ClpS is a bacterial adapter protein that delivers substrates to the ATP-dependent Clp protease. The site considered here is a mostly helical surface on which hydrophobic side chains lie among acidic and polar ones.

The target sequence is: MYKVLMLNDDYTPMDFVVHILLKYFQKSEDEAVQIMLNVHQTGVGICGVYSFEIAETKVMQVIDDAKRNEHPLQCTLEKE

The binder is a nanobody, which starts as: EVQLVESGGGLVQAGGSLRLSCVASGIDVEDSVLAWYRQPPGNERDWVATIVEGSTYYADSVKGRFTVSRDNAKNTLYLQMNSLEPEDTATYYCWDLFSKIWGQGTLVTVSS

Folding the sequences together gives this model.
Amino acid sequence: MYKVLMLNDDYTPMDFVVHILLKYFQKSEDEAVQIMLNVHQTGVGICGVYSFEIAETKVMQVIDDAKRNEHPLQCTLEKE
Amino acid sequence: EVQLVESGGGLVQAGGSLRLSCVASGIDVEDSVLAWYRQPPGNERDWVATIVEGSTYYADSVKGRFTVSRDNAKNTLYLQMNSLEPEDTATYYCWDLFSKIWGQGTLVTVSS
């Protein structure tokens, strides 16, 4: 199983981060805001845990959406 | 120096309403990410509500009953709490994401 990680940066809007979490990771509003705040507090947040193929798909979706919106948001995966 | 001062707490009957205020100095509430947290007696501090870039977000337990807002001219964040329940009893804190500063808190007690 792989963790999908979201990294803090100084440029990506925080409401875009919430949007990503709601859209691609099926988080409740509560969970999405808490993850977003945690990313800013600690530098990294866990978006979810998935099989490798699913985690890779999620990372690509996030990067593509961020790129379309001209945000430098970084997202990666790490084996659990 | 960033400073956050909460007020408006008190004793209220279940079903009642209160409005909390958080007056900020050293930051502009318009340009910041401010949040309300609460700490029930003997428990950890829980997130309640946040304004982020014009959008408002709420914990599931307060959604539909609480409203967060701000008044940029007064540099103040508000929490309107309606339909209060005994489970809402807590010390309520204002928090600023960028400075990581907490207010000193204001106590809300909801009695049955």
């Amino acid at each position: 199983m792989y963790k999908v990680l979201m990294l803090n940066d100084d440029y990506t809007p925080m409401d875009f981060v919430v949007h990503i979490l709601l859209k691609y990771f099926q988080k409740s509003e509560d969970e999405a805001v808490q993850i977003m705040l945690n990313v800013h507090q600690t530098g990294v947040g866990i978006c979810g845990v998935y099989s490798f193929e699913i985690a890779e798909t999620k990372v690509m979706q996030v990067i593509d959406d961020a790129k379309r919106n001209e945000h430098p948001l970084q997202c990666t995966l790490e084996k659990e | 120096e960033v400073q956050l001062v909460e007020s408006g707490g008190g004793l209220v009957q279940a079903g009642g309403s209160l409005r909390l205020s958080c007056v900020a100095s050293g930051i502009d509430v318009e340009d910041s990410v401010l949040a309300w947290y609460r700490q029930p007696p003997g428990n950890e501090r829980d997130w309640v509500a946040t304004i982020v870039e014009g959008s408002t977000y709420y914990a599931d337990s307060v959604k539909g009953r609480f409203t967060v807002s701000r008044d940029n001219a007064k540099n103040t964040l508000y929490l309107q709490m309606n339909s209060l329940e005994p489970e809402d009893t807590a010390t309520y804190y204002c928090w600023d994401l960028f400075s990581k500063i907490w207010g000193q808190g204001t106590l809300v007690t909801v009695s049955s």

Residues are numbered sequentially along each chain, not by an antibody scheme. All structures and binding outcomes here are computed rather than measured. Each step edits the best design so far, called the parent. The starting design cannot be placed on the target with confidence.

## Step 1: T50K

Consider T50K, in CDR2. It is predicted to hurt binding. A small polar side chain becomes long and positively charged, but neither design has a reliable pose from which to read a cause. The parent keeps T50.

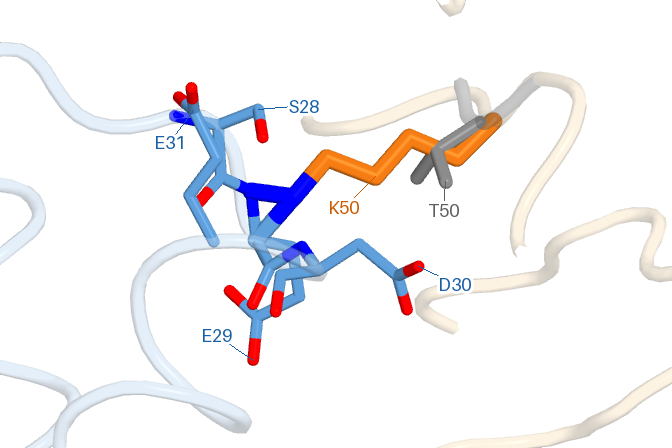
T50K near target S28, E29, D30 and E31, with the old binder overlaid on the new pose, the old side chain gray, the new one orange and target residues blue. Dashes in these pictures mark polar contacts in a single prediction; the text follows the consensus of the predictions, so the two can differ.

## Step 2: V52N+Y57W

With V52N+Y57W, the binder is expected to bind less tightly. One CDR2 edit adds polarity and the other enlarges an aromatic ring. Placement remains uncertain, and this step cannot separate their effects. Both are dropped.

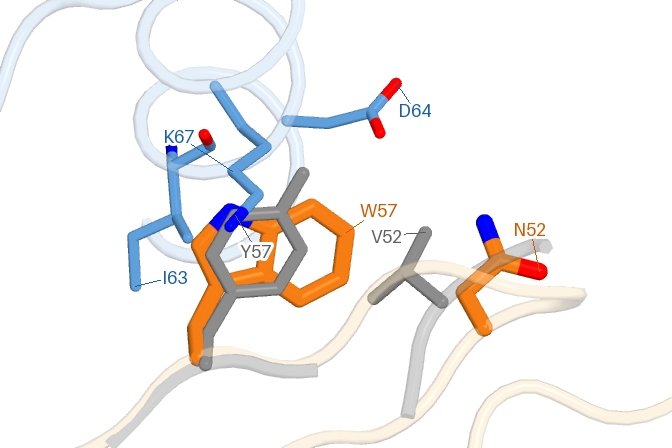
V52N+Y57W near target I63, D64 and K67, with the old binder overlaid on the new pose.

## Step 3: T50F

The T50F variant's predicted affinity is lower than the parent's. Phenylalanine and lysine are both larger than threonine, so size may matter here, although there are no dependable contacts to support that inference. T50 stays.

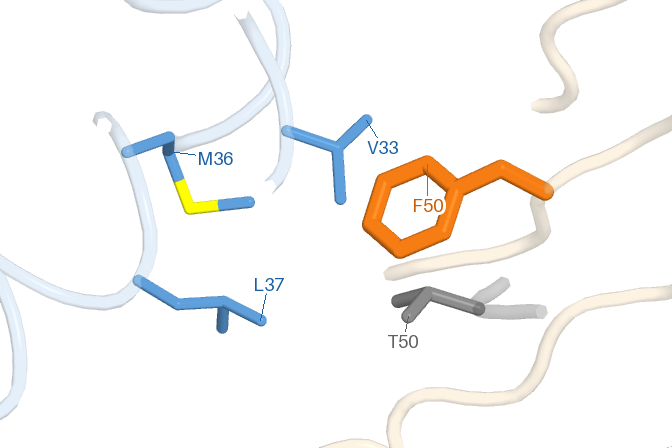
T50F beside target V33, M36 and L37.

## Step 4: Y57I

Now take Y57I. It weakens modelled binding. This CDR2 position trades its ring and hydroxyl for a branched aliphatic group, and the binder still finds no settled orientation. The edit is discarded.

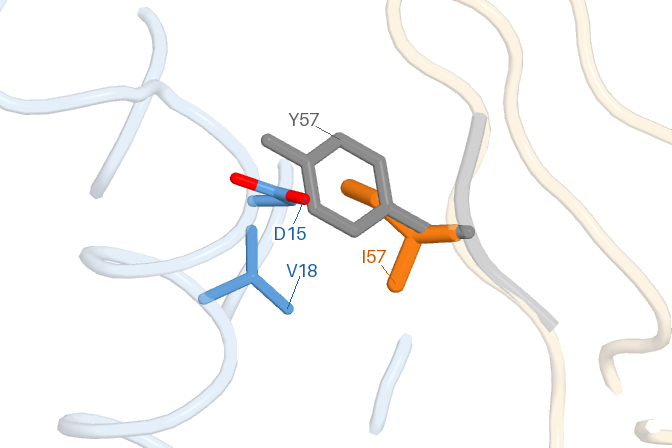
Y57I near target D15 and V18, with the old binder overlaid on the new pose.

## Step 5: Y57W

With Y57W alone, binding is expected to be weaker. The larger ring is thus unfavorable even without V52N, though the pose is too uncertain to show why. The parent retains Y57.

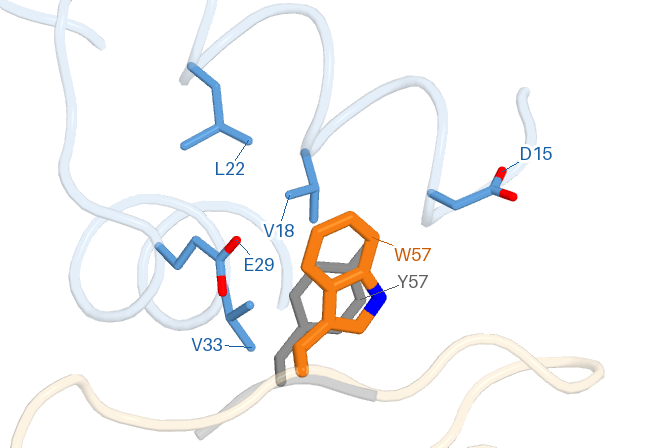
Y57W among target D15, V18, L22, E29 and V33.

## Step 6: F98Y

For F98Y, computed affinity falls below the parent's. The edit adds only a hydroxyl to a CDR3 ring, and no trustworthy contacts account for its cost. F98 remains.

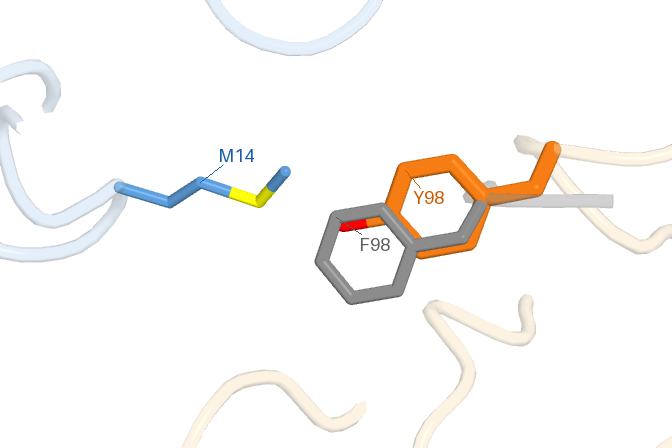
F98Y beside target M14.

## Step 7: Y58K+F98S

Consider Y58K+F98S. The pair is predicted to impair binding. CDR2 and CDR3 each lose an aromatic ring, but with both changed and no reliable pose, neither can be singled out. The starting design remains the parent.

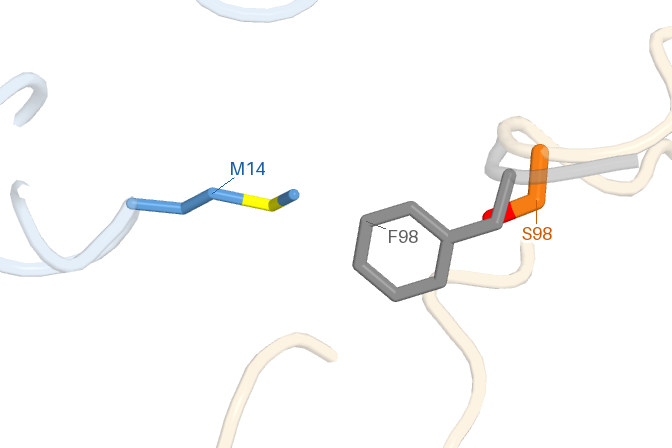
F98S beside target M14.

## Step 8: K100H

With K100H, the binder is expected to hold the target less tightly. A flexible, positive CDR3 side chain becomes a shorter, mostly neutral ring. The unresolved placement offers no explanation, and K100 stays.

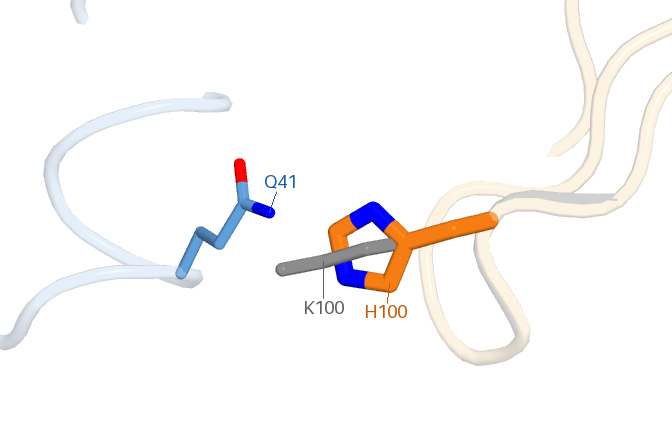
K100H near target Q41, with the old binder overlaid on the new pose.

## Step 9: W95F

The W95F variant's predicted affinity is far higher than the parent's. The binder now adopts a definite pose, yet F95, in CDR3, makes no consistent contact with the target, so direct contacts do not explain the gain. The smaller ring may let neighboring parts of the binder settle into a better shape. This variant becomes the parent.

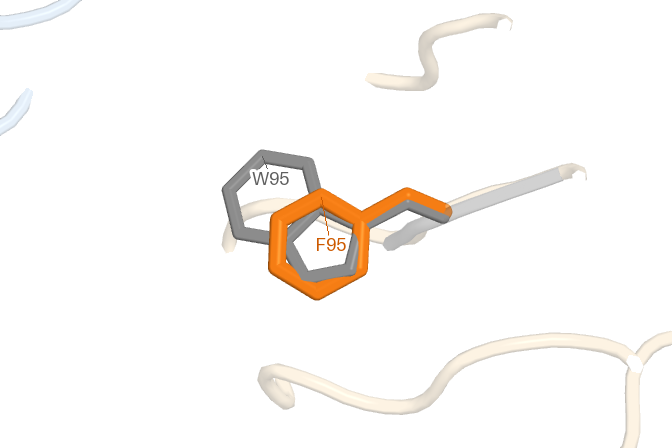
W95F, with the old binder overlaid on the new pose and no target residue close enough to draw.

## Step 10: V52L

Turn to V52L. It greatly hurts predicted binding. In the parent, V52 of CDR2 rests against target M14, D15, V33 and M36, whereas leucine reaches only M14. Binder E53 also loses its packing against target P13, and binder S55 its packing against target D15.

Both side chains are hydrophobic, so the likely problem is shape: the longer leucine may push the loop away from the surface. V52 is retained.

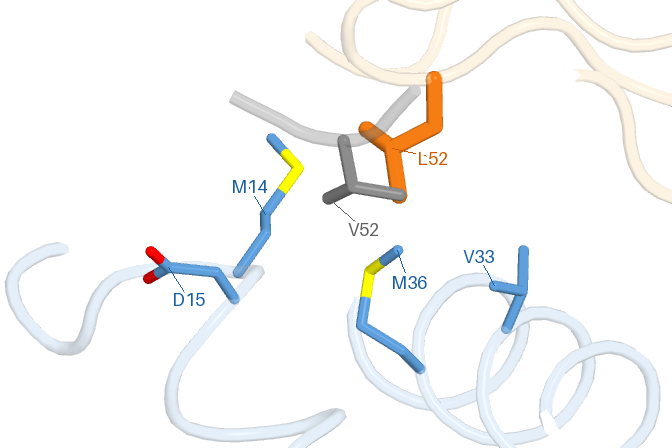
V52L among target M14, D15, V33 and M36.

## Step 11: S55H

With S55H, the binder is expected to bind far less tightly. S55, in CDR2, lies against target D15 and hydrogen bonds to it. With histidine, the binder can no longer be placed reliably, suggesting that a ring cannot stand in for the small hydroxyl group. The edit is dropped.

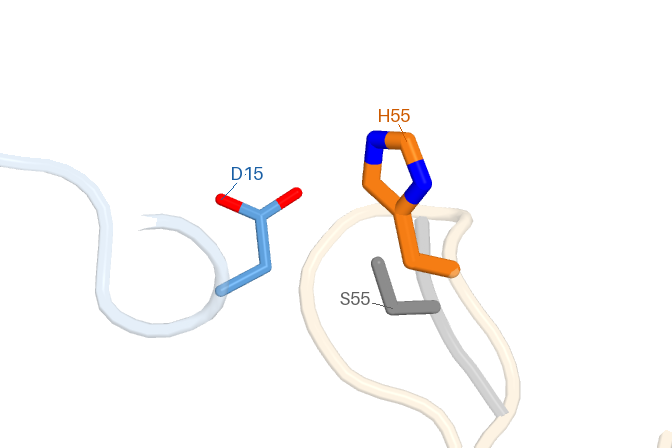
S55H beside target D15.

## Step 12: G54Q+Y57F

For G54Q+Y57F, computed affinity is higher than the parent's. Q54 preserves the backbone hydrogen bond that glycine makes to target D15. F57 keeps tyrosine's contacts with target V18, L22, E29 and V33 and adds H19. Elsewhere in CDR2, S55 gains a hydrogen bond to target H19, and T50 meets target V33 as V52 loses contact with it.

Removing the hydroxyl may suit this largely hydrophobic patch, but neither edit is tested alone, so the credit belongs to the pair. Both are carried forward.

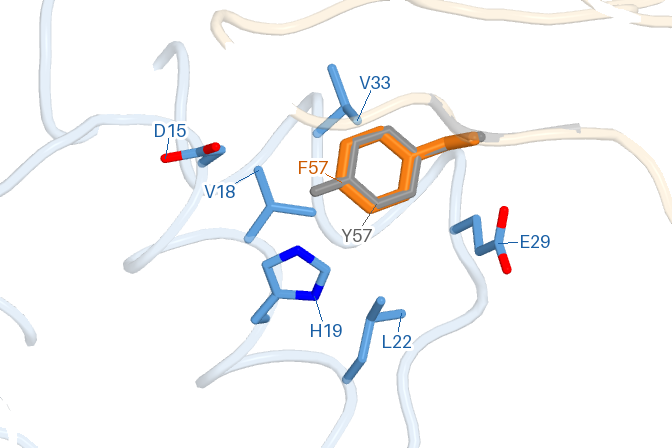
Y57F among target D15, V18, H19, L22, E29 and V33.

## Step 13: L97Y

Now take L97Y, in CDR3. It is predicted to help binding. Leucine touches target L37. Tyrosine preserves that contact while adding a hydrogen bond to target Q34 and a backbone hydrogen bond to target Q41. The binder's own V33 also comes to rest against target L37.

A ring with a polar tip plausibly suits this stretch of helix, where a leucine lies between glutamines. Y97 joins the parent.

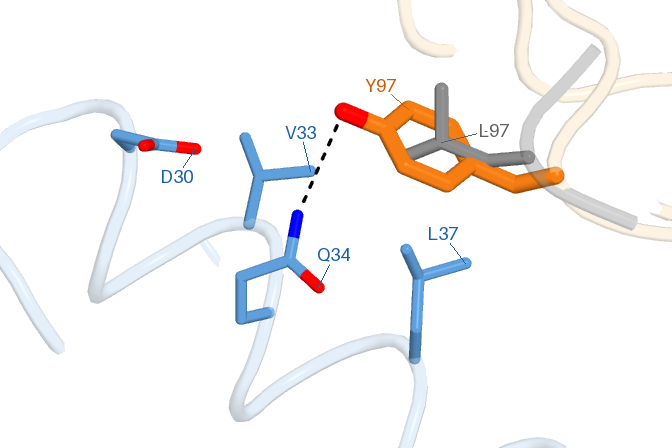
L97Y near target D30, V33, Q34 and L37.

## Step 14: F95W

With F95W, which restores the original residue, binding is expected to weaken. Neither ring touches the target consistently, so the preference again appears indirect. The result agrees with step 9, although the difference is smaller in this background. F95 stays.

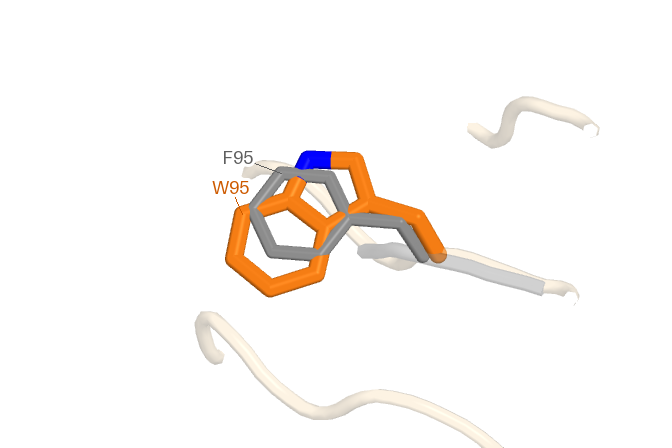
F95W, with no target residue close enough to draw.

## Step 15: E53H

The E53H variant's predicted affinity is far below the parent's. E53, in CDR2, lies against target P13, M14 and D15 and hydrogen bonds to the backbone of M14 and D15. Histidine retains only the packing against D15.

Glutamate's position near the negative target D15 might look like a liability. However, a carboxylate is a good acceptor for exposed backbone amides at the start of a helix, and that benefit probably outweighs the repulsion. E53 is kept.

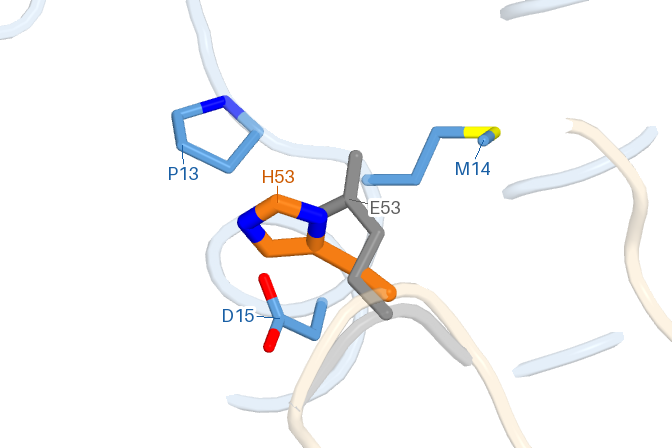
E53H beside target P13, M14 and D15.

## Step 16: D28T

Consider D28T, in CDR1. It leaves predicted binding about the same. Neither residue has a lasting contact with the target, which fits the indifference to losing this charge. The parent is unchanged.

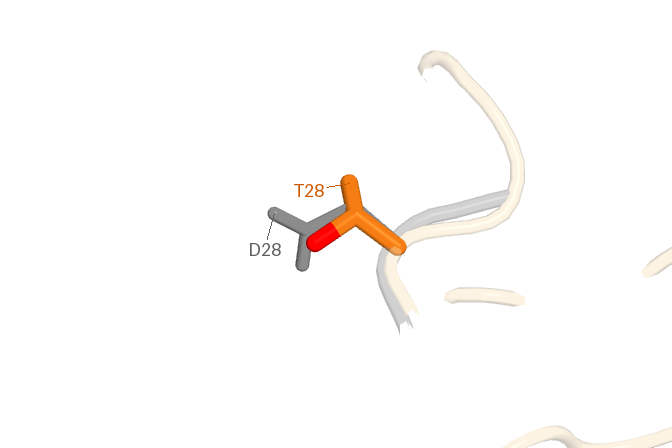
D28T, with no target residue near enough to show.

## Step 17: V52L+S55R

With V52L+S55R, the binder is expected to bind much more weakly. In the parent, V52 fits against target M14, D15 and M36, while S55 hydrogen bonds to target D15 and H19. Enlarging both leaves no dependable pose. V52L is already damaging alone in step 10, so arginine's share is unknown. Neither edit is kept.

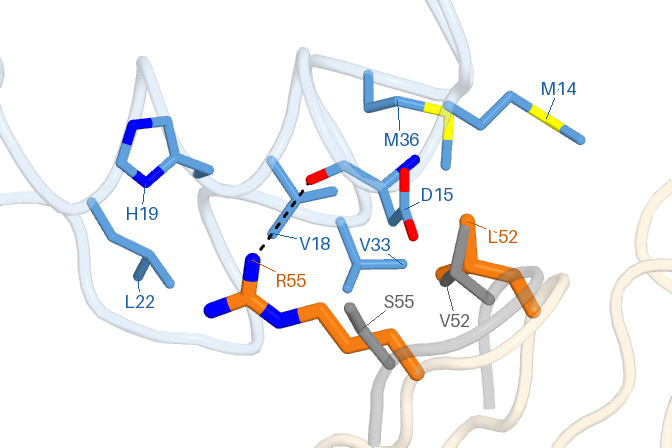
V52L+S55R among target M14, D15, V18, H19, L22, V33 and M36.

## Step 18: S55D

For S55D, computed affinity is far lower than the parent's. Serine can donate a hydrogen bond to target D15, whereas aspartate would set a negative charge beside it, and the pose becomes uncertain. Since histidine also fares badly here, charge is unlikely to be the whole explanation: the position seems to need a small donor. S55 remains.

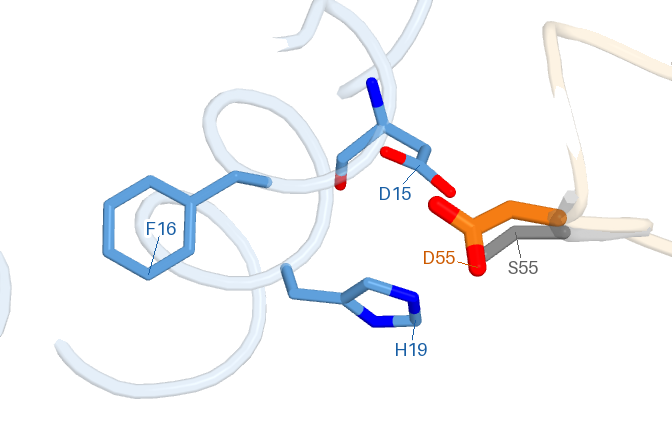
S55D near target D15, F16 and H19, with the variant overlaid on the earlier design's pose.

## Step 19: V52H

Turn to V52H. It severely hurts modelled binding. Valine's packing against target M14, D15 and M36 gives way to an uncertain placement of the whole binder. Histidine is more polar than leucine, but both are larger than valine, which again suggests limited room. The parent keeps V52.

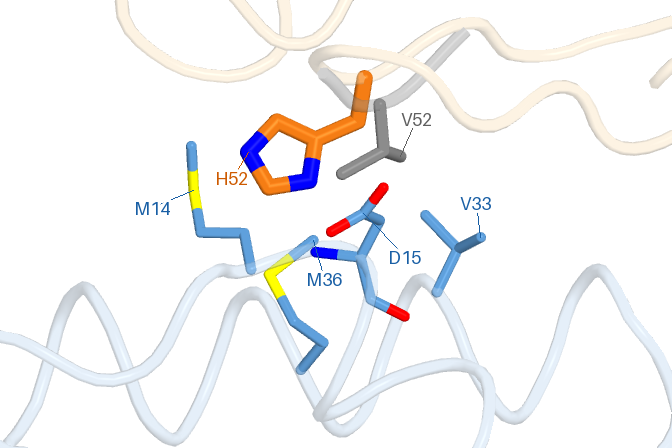
V52H near target M14, D15, V33 and M36, with the variant overlaid on the earlier design's pose.

## The resulting design

The best design is the one from step 13, carrying G54Q+Y57F+W95F+L97Y. It is predicted to bind far better than the start, and its interface is modelled with confidence.

Its sequence is: EVQLVESGGGLVQAGGSLRLSCVASGIDVEDSVLAWYRQPPGNERDWVATIVEQSTFYADSVKGRFTVSRDNAKNTLYLQMNSLEPEDTATYYCFDYFSKIWGQGTLVTVSS

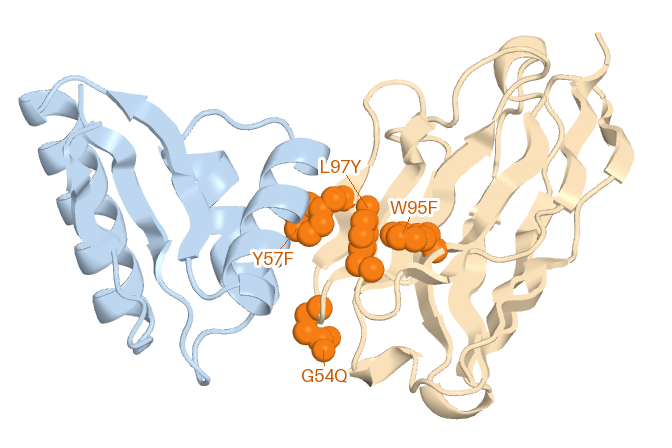
The whole final complex, with the target pale blue, the binder pale orange and the side chains that differ from the start as orange spheres.

The predictions favor a binder whose CDR2 fits closely around target M14 and D15. That means a compact hydrophobic valine at binder position 52, a glutamate at 53 to engage the target backbone, and a small serine at 55 to hydrogen bond with target D15 and H19. Binder Q54 and F57 are favored as a pair, the first contributing a backbone hydrogen bond and the second laying a ring across target V18, H19, L22, E29 and V33.

In CDR3, the predictions favor tyrosine at 97, combining packing against target L37 with hydrogen bonds to the flanking glutamines. They also favor phenylalanine at 98, against target M14 and H40, and at 95, where it seems to act indirectly. Other binder contacts are modelled but untested by edits: V33 meets target M14 and L37, framework W47 lies against target E29 and D30, and target E29 also receives a backbone hydrogen bond from Y58 and a salt bridge from framework K63.

The edits to avoid, on these predictions, are above all larger side chains at binder positions 52 and 55, even one as similar as leucine is to valine, and histidine in place of E53, which removes a like charge at the expense of its bonds to the target backbone. Tryptophan at 95 is also disfavored, despite having no consistent contact with the target.